# Mutating a helical minibinder against a bacterial GNAT family acetyltransferase

The starting design was a 63-residue minibinder that rested its first and third helices against a helix and nearby loops of a bacterial GNAT family acetyltransferase. Nothing here was measured: every structure and every outcome is a prediction.

Target sequence: MDIREAIAADRESAVALWHAAGLVADHNPPGADFDRAVASPQSAVLLGEIAGALAASCMVGDDGHRGWVYYVSADPSRPREGLGRQIMDAAAKWLKDRGCRKAMLMVRPTNTKVLGFYEGIEWEAEERSIFVKWLHPKFPDSQDT

Starting binder sequence: DKEEEARAVALVIYNQFLKEKAAAKSEEEKEAIKEKFRKIYEQKGEEFGEPKVFQTFIDFLDQ

This is the structural model for those sequences.
């Protein structure tokens, strides 16, 4: 799988992949997230391609303290090809190359399949409470994933 | 599961839409391609019983 950073022209395919992976809640604007991530030197959207076709993606960002990974997706028509591991390795490399010492992501504790995936690629689980405050009104019928 | 299958199918169709849109020579051709794929997605929503998944991709045709 060939790894590269997305440019603006990749928006439609990347956002479609994020949706196809079941990672977008109704209250999140993934297109706006893509645009902001590509525009900032502190973040990127990573794309994994096989024979020129998009096969995996994630969004990475360094907030000055931690690296963060969002929208981790693999083509759902290509199960068990190691695409999730490869895109996560690319995310960790991108952050490490920029001096980040710790990369983080969030998983709902009820999502045992995804927890098993991250444990299988040697990411450590840490017990923490996540506190949130909505800084803008939530959309009606919002769902977190 | 059935929702995951629907999402995989929807992505395959969307990649074909992007390929056809990129080859389109006019805005009229792009609009015809959007209508073609809207009908495809509507049919798939009926076949799979996952209309929300395919409706999400119908909305993408206009992005």
């Amino acid at each position: 799988m060939d790894i590269r950073e997305a440019i603006a022209a990749d928006r439609e395919s990347a956002v479609a992949l994020w949706h196809a992976a079941g990672l977008v809640a109704d209250h999140n604007p993934p297109g706006a997230d893509f645009d902001r991530a590509v525009a900032s030197p502190q973040s990127a959207v990573l794309l994994g391609e096989i024979a020129g076709a998009l096969a995996a993606s994630c969004m990475v960002g360094d907030d000055g303290h931690r690296g963060w990974v969002y929208y981790v997706s693999a083509d759902p028509s290509r199960p068990r090809e190691g695409l999730g591991r490869q895109i996560m390795d690319a995310a960790a490399k991108w952050l490490k190359d920029r001096g980040c010492r710790k990369a983080m992501l969030m998983v709902r504790p009820t999502n045992t399949k995804v927890l098993g995936f991250y444990e299988g690629i040697e990411w450590e689980a840490e017990e923490r409470s996540i506190f949130v405050k909505w800084l803008h009104p939530k959309f009606p019928d919002s769902q977190d994933t | 599961d059935k929702e995951e299958e629907a999402r995989a199918v929807a992505l395959v169709i969307y990649n074909q839409f992007l390929k056809e849109k990129a080859a389109a020579k006019s805005e009229e051709e792009k609009e015809a391609i959007k209508e073609k794929f809207r009908k495809i997605y509507e049919q798939k929503g009926e076949e799979f019983g996952e209309p929300k998944v395919f409706q999400t991709f119908i909305d993408f045709l206009d992005q």

Binder L11 sat centrally, against target A16, L17 and A20. Also on helix 1, R7 met target A20 and G22, A8 met target P76 and S77, Y14 covered target A16, and L18 lay against target E12 and S13. At either end, binder E4 and K21 formed salt bridges with target K113 and E12, respectively. From helix 3, T56, F57 and F60 together covered target A16, H19 and A20.

Each candidate was built on the current lead, initially this design, and compared with it.

## F60W

F60W was disfavored by the calculation. The phenylalanine had rested on target A16 and H19, whereas the tryptophan candidate could not be placed reliably. The larger ring may have been too bulky for this spot.

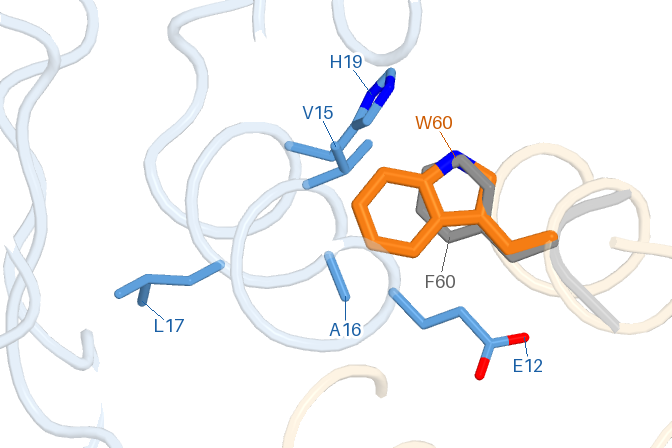
F60W overlaid on the earlier design's pose, with the old side chain gray, the new one orange, and target E12, V15, A16, L17 and H19 blue. Only one of the repeated predictions is pictured each time, with dashes for its possible hydrogen bonds; the discussion ignores those that don't recur across predictions.

## R7F and K52S

The calculation disfavored R7F combined with K52S. Binder R7 had lain against target A20 and G22, while K52 on helix 3 only grazed target D26. No dependable binding arrangement emerged, and neither mutation could be blamed individually.

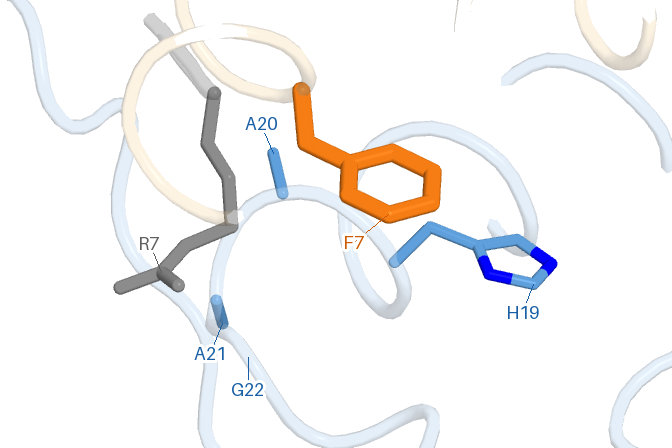
R7F beside target H19, A20, A21 and G22.

## A8L and K21L

Together, A8L and K21L were disfavored. One added bulk facing target P76 and S77, and the other removed the charge paired with target E12. Either could have hurt, but the candidate's placement was too uncertain to tell.

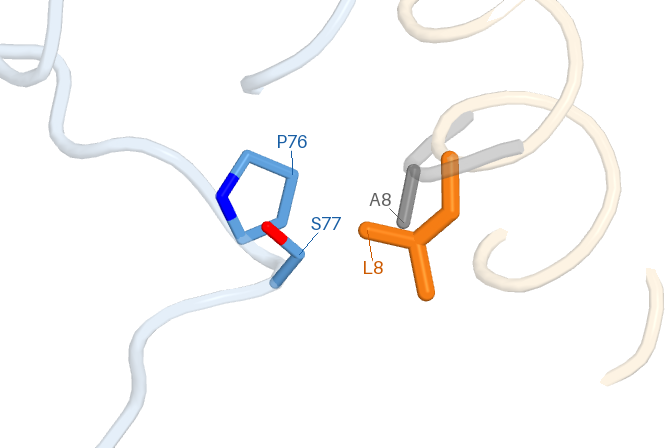
A8L with target P76 and S77.

## E4V

E4V came out about even, and the current lead stayed. The salt bridge to target K113 disappeared and valine found no lasting contact, suggesting that this peripheral charge pair contributed little.

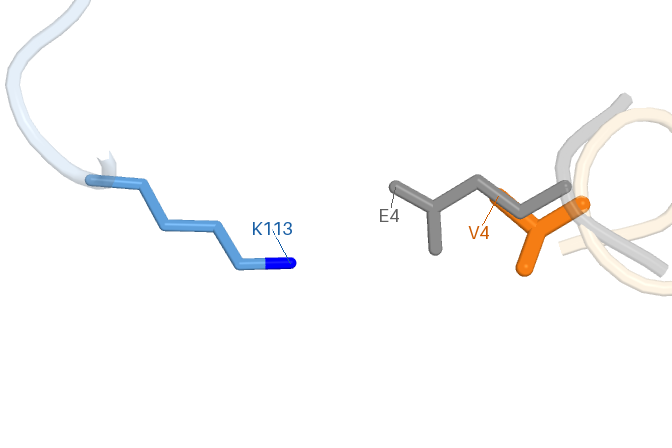
E4V with target K113.

## K21Y and F57D

The candidate carrying K21Y and F57D was disfavored by the calculation. It gave up the lysine paired with target E12 and replaced the ring on target A20 with a carboxylate. Burying charge against alanine is usually costly, but the pose was unreliable and the two effects could not be separated.

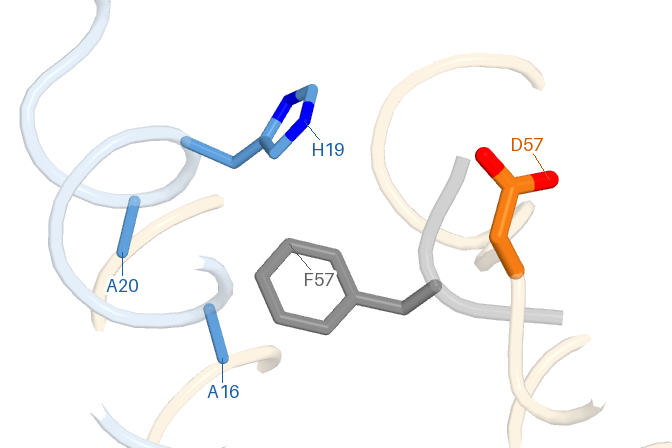
F57D overlaid on the earlier design's pose, with target A16, H19 and A20.

## L18F

The calculation disfavored L18F. Leucine had fitted against target E12 and S13, and a broader, rigid ring perhaps fitted less well. There was no trustworthy pose in which to check that.

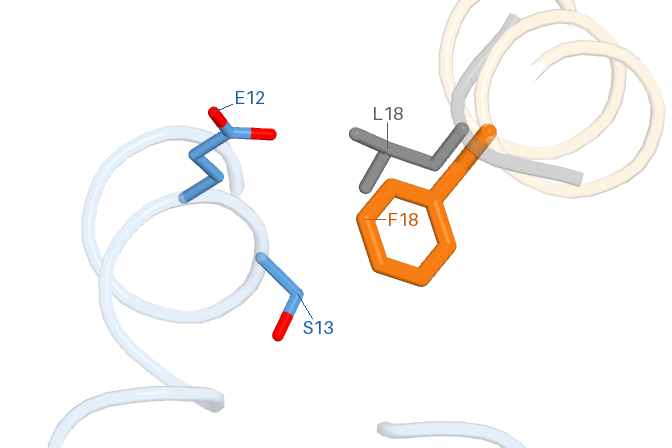
L18F near target E12 and S13.

## L11K

L11K was disfavored. Leucine had occupied the nonpolar patch formed by target A16, L17 and A20, and the lysine candidate had no well-defined placement. Those side chains probably offered nothing to compensate a charged group for losing its surrounding water.

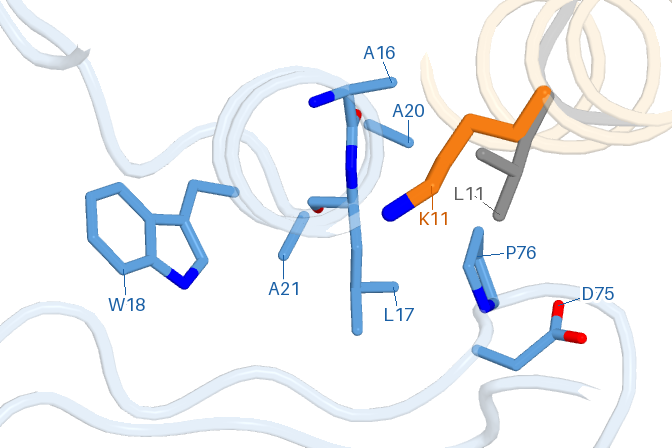
L11K overlaid on the earlier design's pose, with target residues including A16, L17, A20 and P76.

## Y14R

With Y14R, the design was disfavored by the calculation. Tyrosine had covered the methyl group of target A16, which plausibly suited an aromatic ring better than a flexible, charged side chain. The arginine's contacts could not be established.

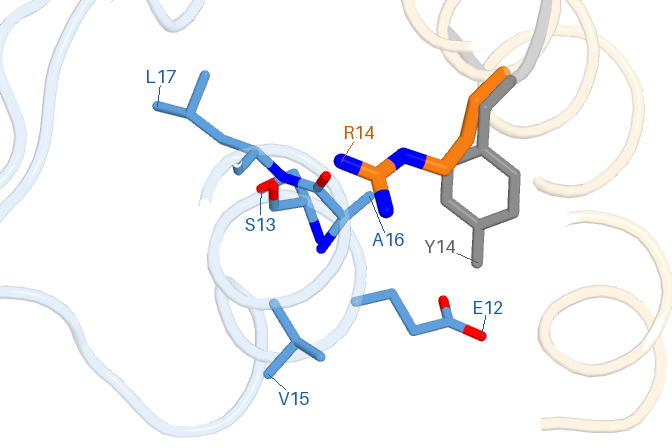
Y14R overlaid on the earlier design's pose, with target E12, S13, V15, A16 and L17.

## Y14F

Y14F was favored by the calculation and became the current lead. Phenylalanine kept the contact with target A16 and also reached target E12, while binder F57 picked up target H19. Taken with Y14R, this suggested that the site preferred a nonpolar ring, which may have settled more closely without the hydroxyl.

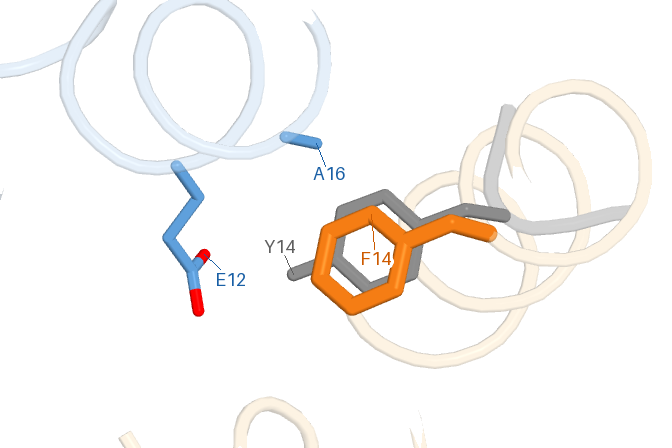
Y14F with target E12 and A16.

## Q43K and D62S

The calculation favored Q43K with D62S, and both joined Y14F in the current lead. Neither position, on binder helices 2 and 3 respectively, held a consistent target contact before or after, and binder R7 lost its contact with target G22. The contacts did not explain the gain, and neither mutation was tested alone.

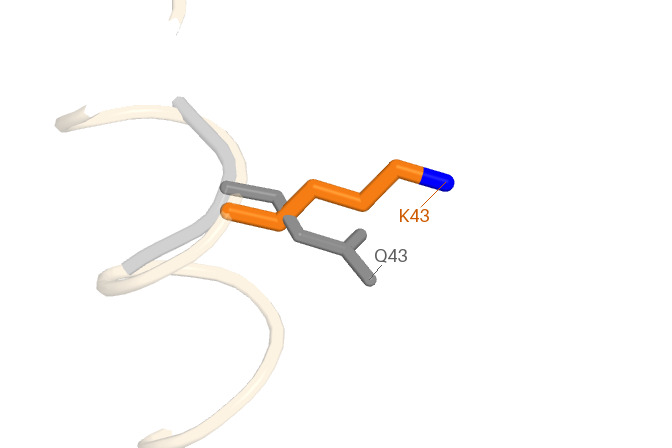
Q43K, with no target residue close enough to draw.

## F60L

F60L was strongly favored and was carried forward. In the current lead, F60 had touched target E12, V15, A16 and H19, of which leucine kept only A16 and H19. Elsewhere, binder R7 gained a hydrogen bond to the backbone of target A20 and recovered target G22, while binder A8 lost target S77.

Since tryptophan had been disfavored here, a reasonable inference was that a smaller hydrophobic side chain let the whole binder seat better, even though it touched less of the target itself.

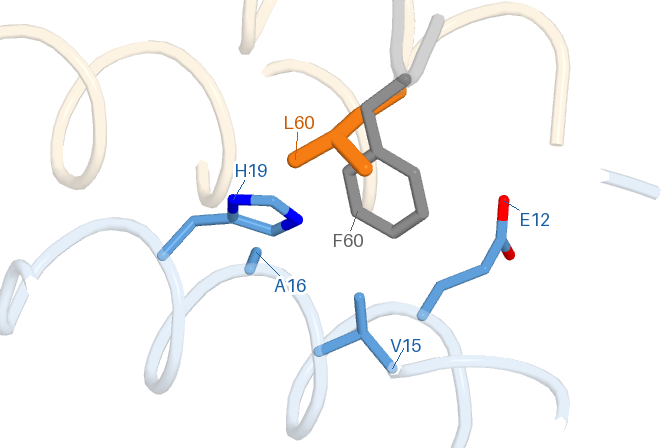
F60L with target E12, V15, A16 and H19.

## Q16S

The calculation was essentially indifferent to Q16S, which was not kept. Although this binder position lay on helix 1, neither side chain engaged the target consistently.

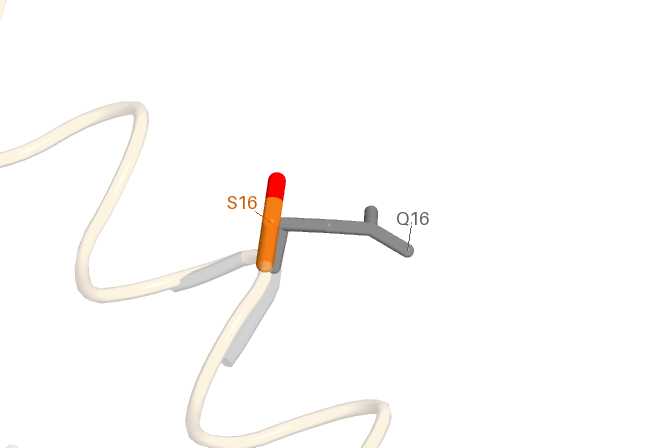
Q16S, with no target residue within drawing range.

## F48M

F48M made no appreciable difference, so the current lead stood. It exchanged one hydrophobic side chain for another on binder helix 2, with no persistent target contact in either case.

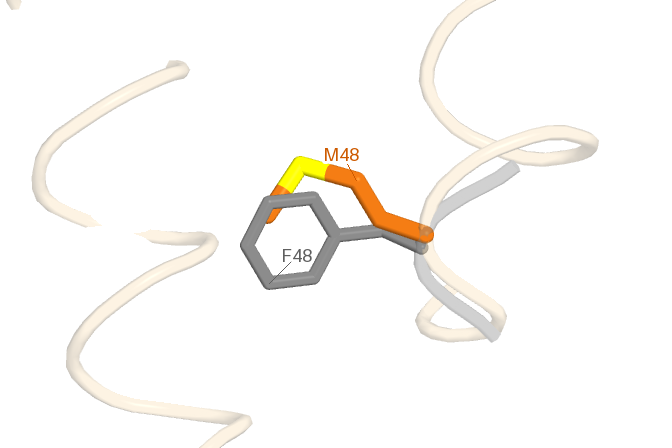
F48M, with no target residue near enough to show.

## E20D

E20D was neither favored nor disfavored and was left behind. Shortening this helix 1 side chain preserved its negative charge, and neither version had a regular partner on the target.

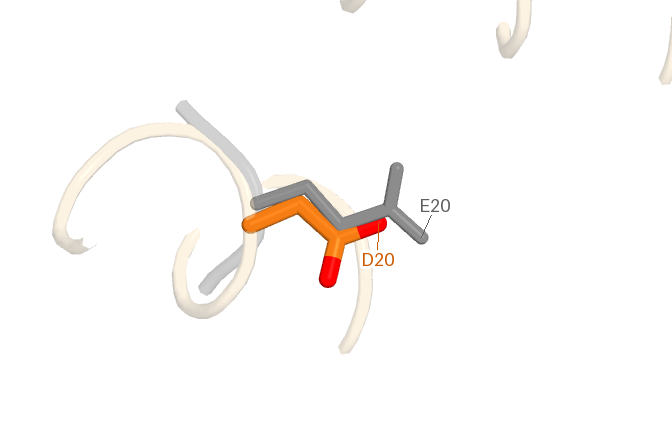
E20D, with no target residue close enough to appear.

## I33V

The calculation disfavored I33V. This helix 2 position stayed out of steady contact with the target, yet binder E4 lost its salt bridge to target K113 and binder L18 lost target E12. Binder Q63 gained a hydrogen bond to target R11. Trimming the side chain may have altered the binder's internal packing and shifted the interface indirectly.

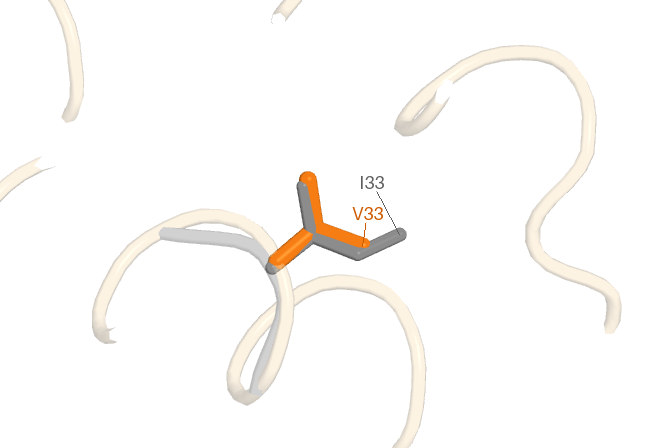
I33V, with the old binder overlaid on the new pose and no target residue near enough to draw.

## A8R

A8R was strongly disfavored by the calculation. Arginine still touched target P76, but binder L11 lost target A16, and binder L18 lost target E12 and S13. The long side chain probably propped helix 1 away from the surface. A need for a small residue would also fit the A8L candidate, although that carried a second mutation.

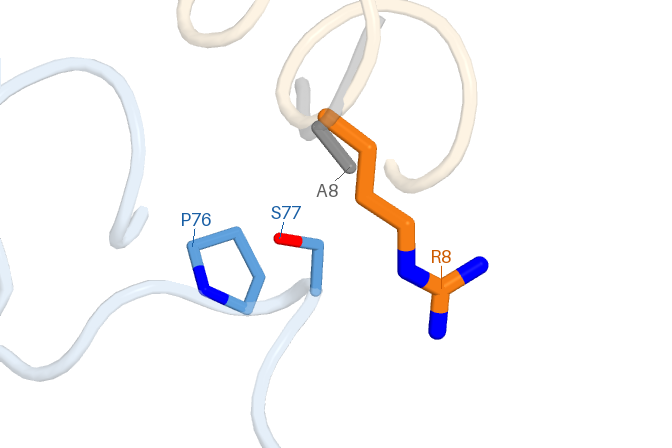
A8R beside target P76 and S77.

## R7M

R7M was disfavored. Methionine stayed against target A20 but lost both the hydrogen bond to its backbone and the contact with target G22. Arginine likely suited this position because its tip can donate hydrogen bonds, which neither a methionine nor the earlier phenylalanine side chain can do.

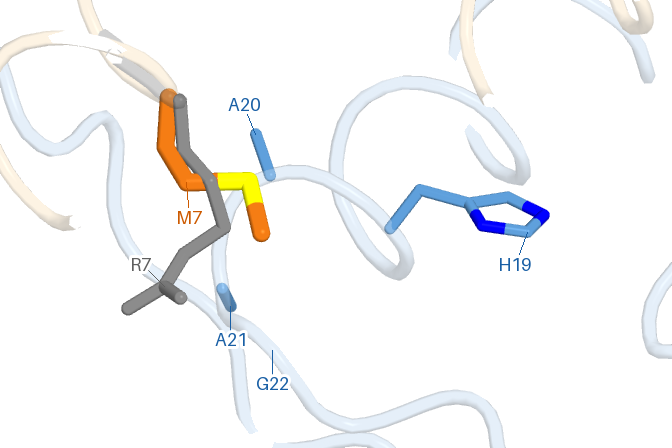
R7M with target H19, A20, A21 and G22.

## The final design and what this target wants

The best design carried Y14F, Q43K, F60L and D62S. The calculation strongly favored it over the start, and its interface was predicted with confidence.

Final binder sequence: DKEEEARAVALVIFNQFLKEKAAAKSEEEKEAIKEKFRKIYEKKGEEFGEPKVFQTFIDLLSQ

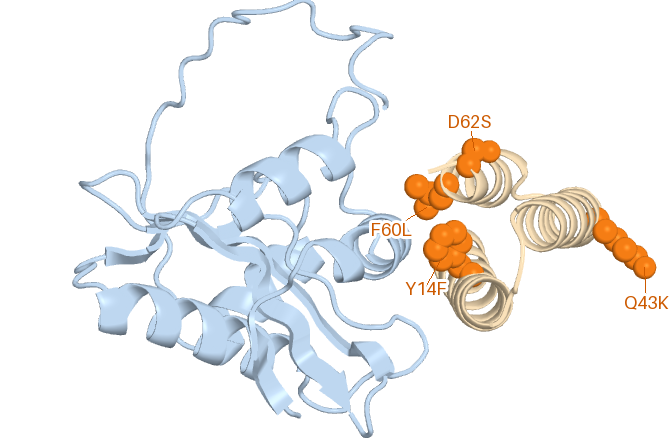
The final complex, with the target pale blue, the binder pale orange, and side chains that differ from the start as orange spheres.

The predictions favored a compact, nonpolar face over target A16, L17, H19 and A20. On the binder, that meant leucine at 11, phenylalanine at 14 and leucine rather than an aromatic ring at 60, with T56 and F57 completing the surface. Around it, they favored a small residue at 8 facing target P76, leucine at 18 against target E12 and S13, and arginine at 7 reaching the backbone of target A20.

Of the binder's salt bridges, the one from E4 appeared dispensable, while K21 was never changed alone. The predictions argued against positive charge at binder positions 11 and 14, extra bulk at 8, 18 and 60, and trimming I33, even though it lay outside the interface.